Scientist: How does this nanobody sit on its target, a bacterial LysR-type helix-turn-helix domain? Numbering is sequential along each chain, not by an antibody scheme.

Target: MEFRQLGYFVAVAEERHFGRAARRLYVTGPSLSQQIQALERDLHVTLFERSPRSVVLTPAGEVLLQHAHVLLARAERARDEVRSVGPL

Starting design: QVQLQESGGGLVQAGGSLRLSCAASGSISDIITMGWYRQAPGKLRELVAAIFRSGKTIYADSVKGRFTISRDNAKNTVYLQMNSLKAEDTAVYYCNAFDITGPDWRFYWGQGTQVTVSS

A model of the two together, with the target as the first chain:
Amino acid sequence: MEFRQLGYFVAVAEERHFGRAARRLYVTGPSLSQQIQALERDLHVTLFERSPRSVVLTPAGEVLLQHAHVLLARAERARDEVRSVGPL
Amino acid sequence: QVQLQESGGGLVQAGGSLRLSCAASGSISDIITMGWYRQAPGKLRELVAAIFRSGKTIYADSVKGRFTISRDNAKNTVYLQMNSLKAEDTAVYYCNAFDITGPDWRFYWGQGTQVTVSS
Repeated sequence: MEFRQLGYFVAVAEERHFGRAARRLYVTGPSLSQQIQALERDLHVTLFERSPRSVVLTPAGEVLLQHAHVLLARAERARDEVRSVGPL
Repeated sequence: QVQLQESGGGLVQAGGSLRLSCAASGSISDIITMGWYRQAPGKLRELVAAIFRSGKTIYADSVKGRFTISRDNAKNTVYLQMNSLKAEDTAVYYCNAFDITGPDWRFYWGQGTQVTVSS
């Protein structure tokens, strides 16, 4: 499970559309879909249920969304603390 | 850059209520969530609630049913209604905004507002 994959997951959850999320992330739709599928394989769960008009979080996806928000916030804080030690 | 200004903190008795507000300004077009974290002395900052641009909300288990997050998009302001307050809710509450654009992500933080729940 990679932090980049968690960022991609949060973007898809917000946009509820892979194409819009891909545009926000500056990646292609197929590349984004491949990364979400890789995350689902790594966790052994389905995170989204897709229909013709929407992308909806599964129960496992709801659990991951809360954890992803926290994990990304902590990773960003850790990066900032490390950077503040050097010549700023 | 995004600036966040919290208000509404204070001292309240257990069982009481408070409403926190956070106004966002600056480069806010790319923000996908706004929300609240809290930090008690000697503890790590923890998620309380967040609301997505789409209106979807997330809550920490410890506050579900007691706290409600909402937003006013016209004012770029997020609110946290805190009911049935407990001593364990005592902390500095930080507004945050989450931006994910391109290959990276960024959180912006307010200065924090103290909430103290007395028994």

Colleague: Binder Tyr37, Ile58 and Phe107 gather around target His69. CDR2 also reaches target Glu14 and Leu65, while CDR1 and CDR3 make backbone hydrogen bonds to target Arg24. Structures and outcomes alike are predictions, with no binding measurements behind them. Each mutant of the binder is compared with the baseline, the best design so far.

Scientist: What about I32L/R53T/F107R? Ile32 touches target Glu14 and Arg24, Arg53 lies near that arginine, and Phe107 covers target His69, Leu72, Ala73 and Glu76.

Colleague: It ranks far lower, with no reliable pose. Charge on a largely nonpolar patch may be costly, but the three mutations cannot be separated.

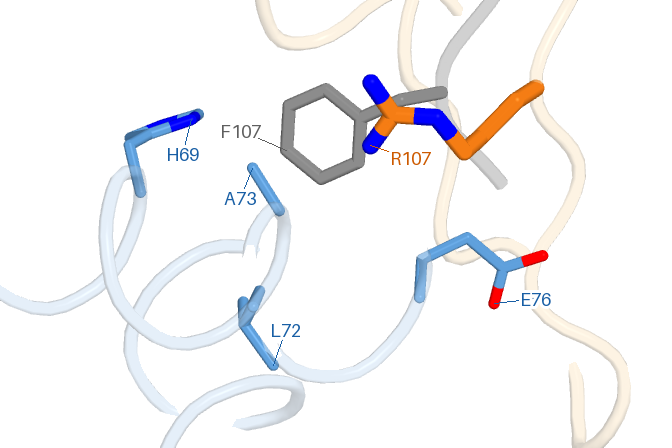
F107R beside target His69, Leu72, Ala73 and Glu76, with the old side chain gray, the new one orange and target residues blue. These views use one predicted model apiece and draw its polar contacts as dashes; some don't hold up in repeat predictions, and the text doesn't count them.

Scientist: And D30E? Asp30 hydrogen-bonds to target Arg24 through backbone.

Colleague: It is predicted to be neutral. Glu30 keeps that bond and adds a salt bridge to the arginine, perhaps too exposed to matter. The baseline stays.

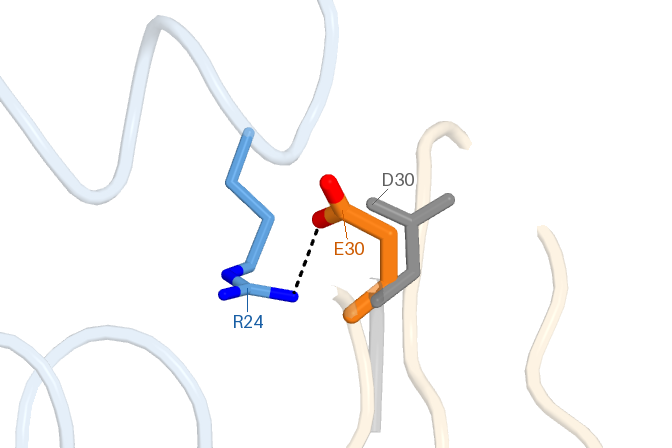
D30E beside target Arg24.

Scientist: Y59A? Tyr59 only grazes target Gln66.

Colleague: That outperforms in silico and becomes the baseline. Ala59 makes a backbone hydrogen bond to Gln66, and binder Leu47 now packs against it too. Removing the ring may let this edge settle closer.

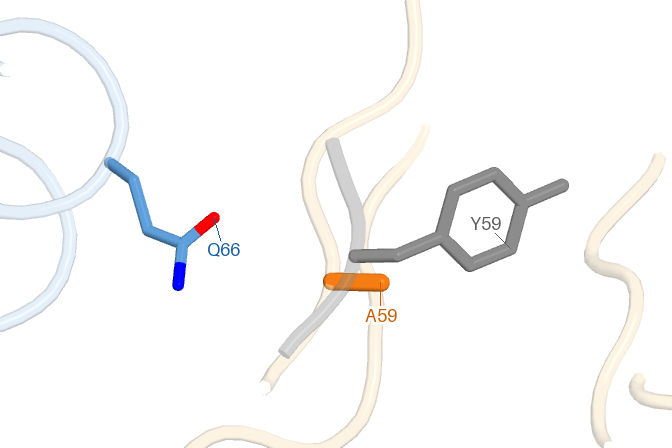
Y59A beside target Gln66.

Scientist: How about F52L, where the ring rests on target Glu14 and Leu65?

Colleague: The modelled interaction gets weaker. Leucine keeps both contacts, but binder Leu47 leaves target Gln66, suggesting that the smaller side chain shifts the fit.

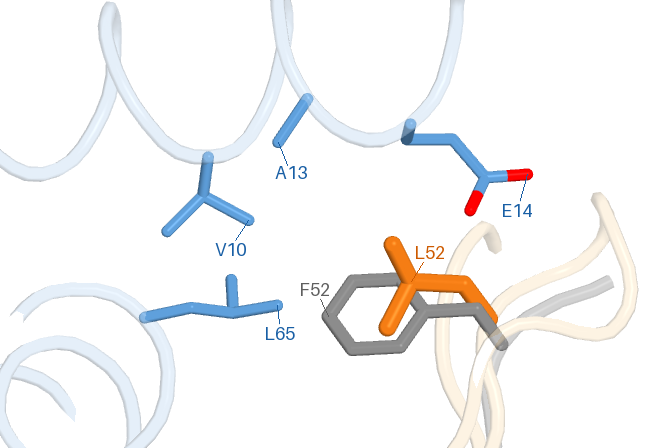
F52L with target Val10, Ala13, Glu14 and Leu65.

Scientist: I58L/A59L/F107I? Ile58 contacts target Leu65, Gln66 and His69, Ala59 bonds to Gln66, and Phe107 spans target His69 to Glu76.

Colleague: It ranks far worse. Leu58 and Ile107 both lose His69, Ile107 also loses target Leu72, and Leu59 drops the hydrogen bond. Hydrophobicity without the matching shape seems insufficient.

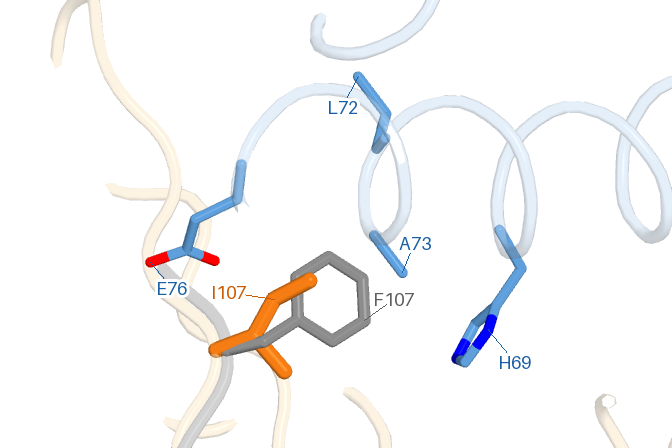
F107I with target His69, Leu72, Ala73 and Glu76.

Scientist: And I58M alone, against the same Leu65, Gln66 and His69?

Colleague: It underperforms badly in silico. Methionine reaches all three, yet binder Tyr37 loses its hydrogen bond and packing with His69. A compact, branched side chain may hold this cluster together better than a flexible one.

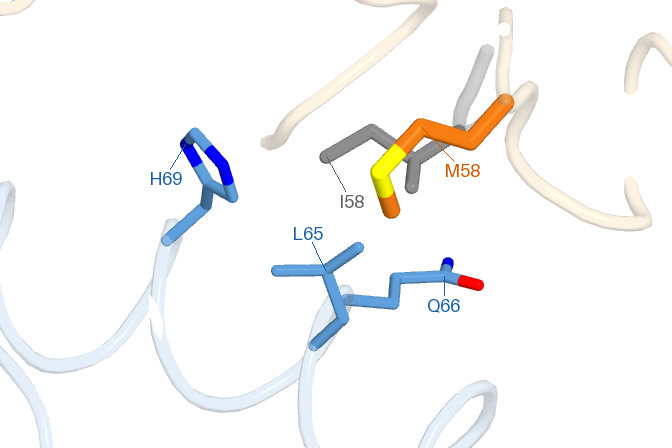
I58M with target Leu65, Gln66 and His69.

Scientist: S54D? Ser54 just brushes target Glu14 and Arg16.

Colleague: That is predicted to be strongly deleterious, and the model cannot place the binder confidently. Repulsion from Glu14 may outweigh any attraction to Arg16.

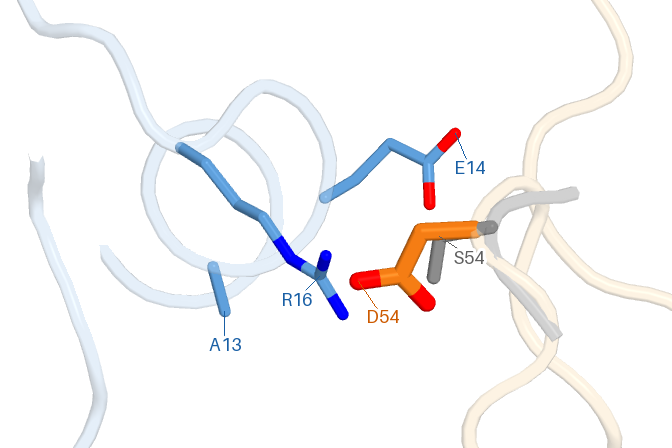
S54D laid onto the baseline pose, near target Ala13, Glu14 and Arg16.

Scientist: I32V/A50I/F98G? These positions lie against target Glu14, His69 and Leu72, respectively.

Colleague: The mutant ranks lower. Val32 and Ile50 keep their partners, but Gly98 has no lasting contact, and binder Ile58 loses His69. A cavity at 98 or crowding at 50 could contribute.

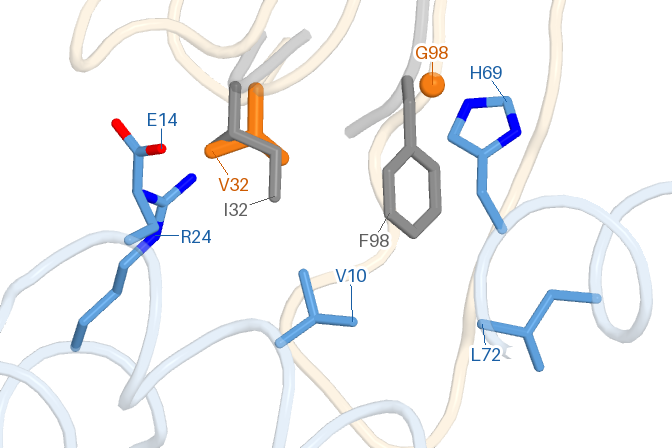
I32V and F98G with target Val10, Glu14, Arg24, His69 and Leu72.

Scientist: What does F98P do, replacing that ring on target Leu72?

Colleague: It ranks much worse, without a dependable pose. Proline removes a backbone NH and restricts the chain, possibly distorting the base of CDR3.

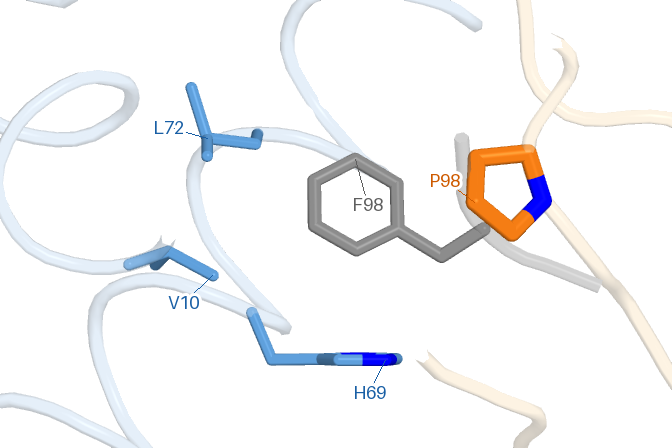
F98P laid onto the baseline pose, near target Val10, His69 and Leu72.

Scientist: I31V/T33S/F52L? Ile31 has no stable contact, Thr33 packs and hydrogen-bonds with target His69, and Phe52 meets target Glu14 and Leu65.

Colleague: It underperforms in silico. Val31 stays uninvolved, Ser33 hardly reaches His69, and binder Tyr37 loses it. Leu52 keeps its contacts, but F52L already ranks lower alone and could account for the drop.

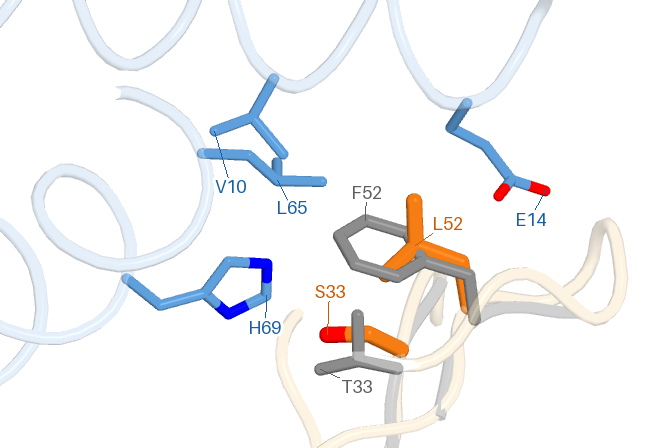
F52L and T33S with target Val10, Glu14, Leu65 and His69.

Scientist: D30E/I58F/G102N? Asp30 and Gly102 make backbone bonds to target Arg24, and Ile58 sits against target Leu65, Gln66 and His69.

Colleague: The modelled interaction gets far weaker, and no trustworthy pose emerges. D30E is neutral alone, so suspicion falls on bulk at 58 or lost flexibility at 102.

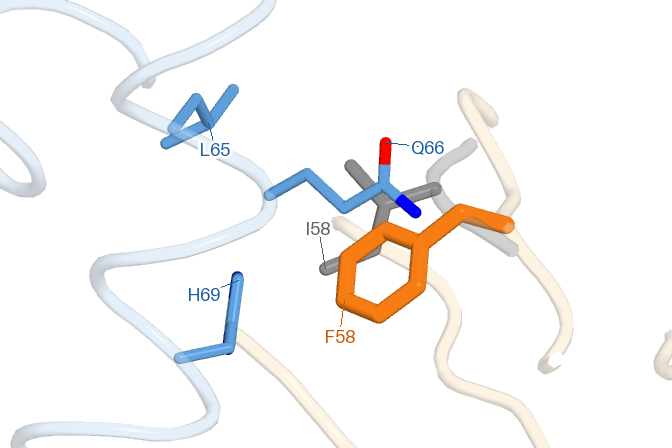
I58F with target Leu65, Gln66 and His69.

Scientist: S54N, at the serine skimming target Glu14 and Arg16?

Colleague: It ranks higher and is the new baseline. Asn54 hydrogen-bonds to the backbone of target Ala13 and Glu14, and packs against Glu14 and Arg16. Unlike aspartate, its amide is uncharged and can donate hydrogen bonds, which probably suits this helix end.

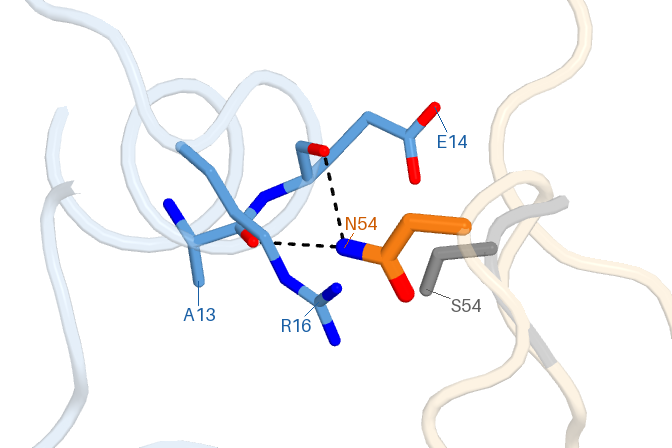
S54N with target Ala13, Glu14 and Arg16.

Scientist: N54P/K56R/I100V? Asn54 has those bonds, and Lys56 pairs with target Glu62 and touches Leu65. Ile100 contacts target Gly7 and Leu25, with a backbone bond to Arg24.

Colleague: It is predicted to be highly deleterious. Pro54 loses the bonds, Arg56 gives up the salt bridge and approaches target Arg16, and Val100 loses Leu25 and Arg24 while gaining target Ala11. Lost hydrogen bonds and charge repulsion may both contribute.

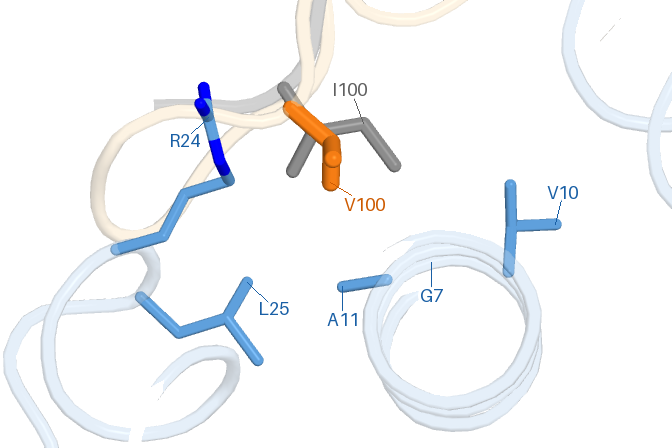
I100V with target Gly7, Val10, Ala11, Arg24 and Leu25.

Scientist: D30N/K56L/F98L? Asp30 bonds to target Arg24, Lys56 meets target Glu62 and Leu65, and Phe98 rests on target Val10 and Leu72.

Colleague: This is predicted to be beneficial, and all three mutations enter the baseline. Asn30 keeps the backbone bond, while both leucines touch the target only lightly. The contacts do not explain the gain.

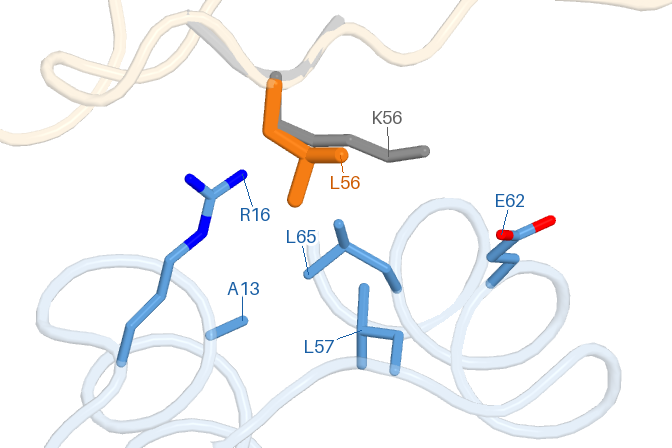
K56L with target Ala13, Arg16, Leu57, Glu62 and Leu65.

Scientist: T33A, at the threonine that packs and hydrogen-bonds with target His69?

Colleague: It ranks about level, so Thr33 stays. Alanine makes no persistent contact, which suggests this hydrogen bond is dispensable, although many lower-ranked mutants lose it.

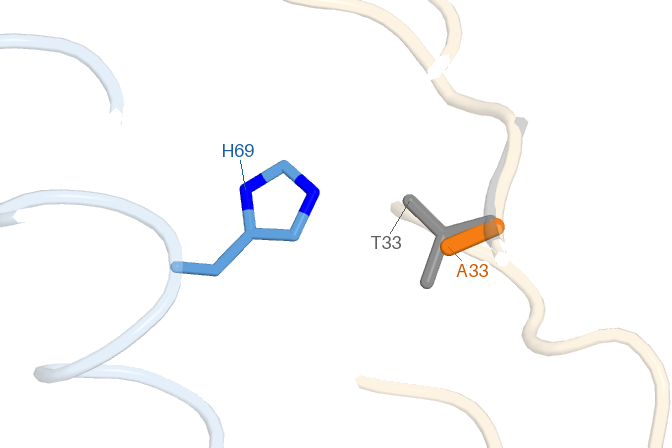
T33A beside target His69.

Scientist: And the reversion L56K? Leu56 lightly touches target Ala13, Arg16, Leu57 and Leu65.

Colleague: The modelled interaction is essentially unchanged, and Leu56 remains. Lysine restores the salt bridge to target Glu62 and packing on Leu65 without benefit. The earlier gain therefore probably comes from D30N, F98L or both.

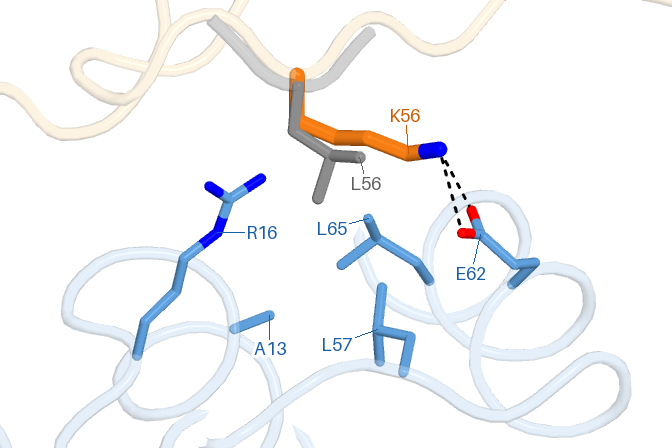
L56K with target Ala13, Arg16, Leu57, Glu62 and Leu65.

Scientist: I32T/F52Y/I100N? Ile32 touches target Glu14, Phe52 covers target Val10, Glu14 and Leu65, and Ile100 contacts Gly7, Val10 and Arg24 on the target.

Colleague: It ranks far lower. Thr32 hydrogen-bonds to Glu14 and Asn100 to the Gly7 backbone, but Tyr52 and Asn100 both lose Val10. The new polar bonds apparently do not repay the lost nonpolar packing.

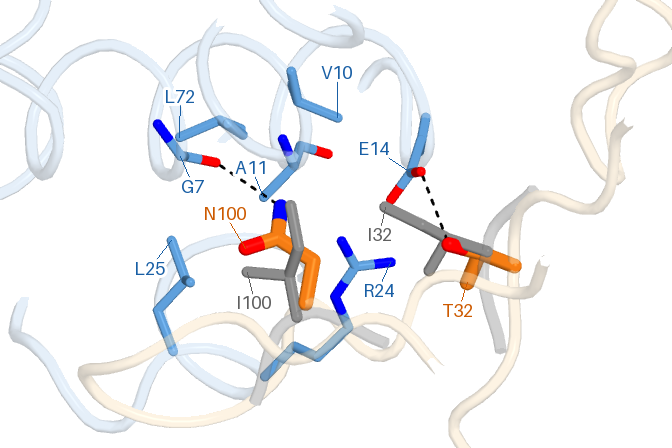
I100N and I32T with target residues including Gly7, Val10, Glu14 and Arg24.

Scientist: I58Y, where isoleucine meets target Leu65, Gln66 and His69?

Colleague: The modelled interaction gets much weaker. Tyrosine retains only Gln66, and binder Tyr37 loses target Ala73 and its bond to the His69 backbone. The ring is probably too large here.

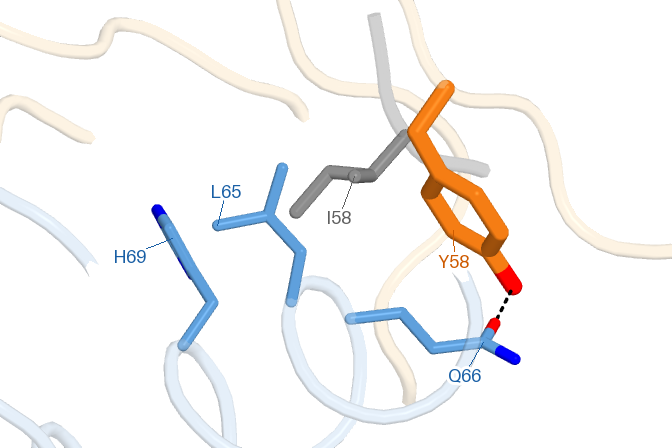
I58Y with target Leu65, Gln66 and His69.

Scientist: A50G/R53Y/G102P? Ala50 grazes target His69, Arg53 has a backbone bond to target Glu14 and lies near Arg24, and Gly102 pairs backbones with that target arginine.

Colleague: It ranks worse. Gly50 loses contact and Tyr53 keeps its bond. Pro102 packs on target Leu25 and Tyr26, but both it and binder Ile100 lose their hydrogen bonds to Arg24, a plausible cost.

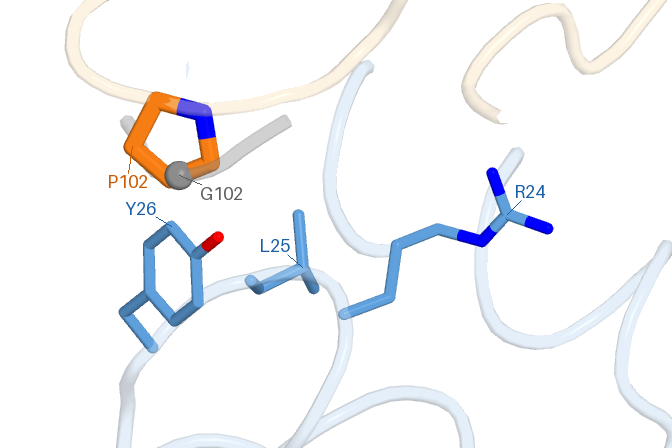
G102P with target Arg24, Leu25 and Tyr26.

Scientist: Which design is best overall?

Colleague: The one carrying D30N/S54N/K56L/Y59A/F98L. It far outperforms the start in silico, with a confidently predicted interface.

Final design: QVQLQESGGGLVQAGGSLRLSCAASGSISNIITMGWYRQAPGKLRELVAAIFRNGLTIAADSVKGRFTISRDNAKNTVYLQMNSLKAEDTAVYYCNALDITGPDWRFYWGQGTQVTVSS

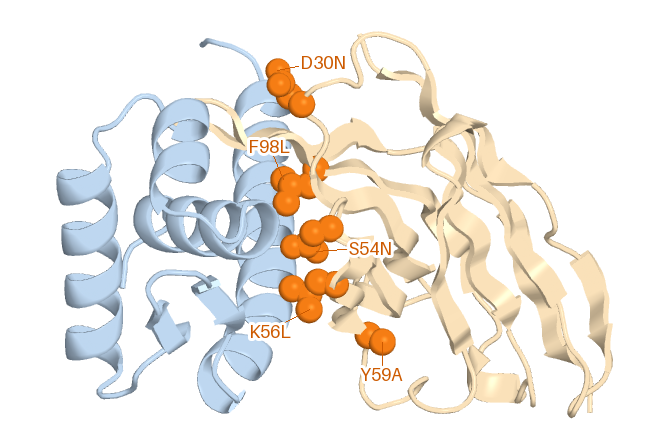
The final complex, target pale blue and binder pale orange, with side chains that differ from the start as orange spheres.

Scientist: So what does this target want from a binder?

Colleague: The predictions favor close packing along the target helix around His69. On the binder, that means isoleucine at 58, where every replacement tried appears in a far worse mutant, and a small residue at 59. Aromatic Tyr37, Trp105 and Phe107 complete that surface, though none is tested alone.

Around target Val10 and Glu14, they favor binder Phe52, a nonpolar residue such as Ile100, and a neutral hydrogen-bond donor, asparagine, at 54. The best design also keeps backbone bonds from binder positions 30, 100 and 102 to target Arg24.

Salt bridges from binder positions 30 and 56 bring no predicted gain, and Thr33 seems optional. The predictions argue against negative charge at 54, proline at 98, long or aromatic side chains at 58 and, less certainly, trading nonpolar packing for polar contacts.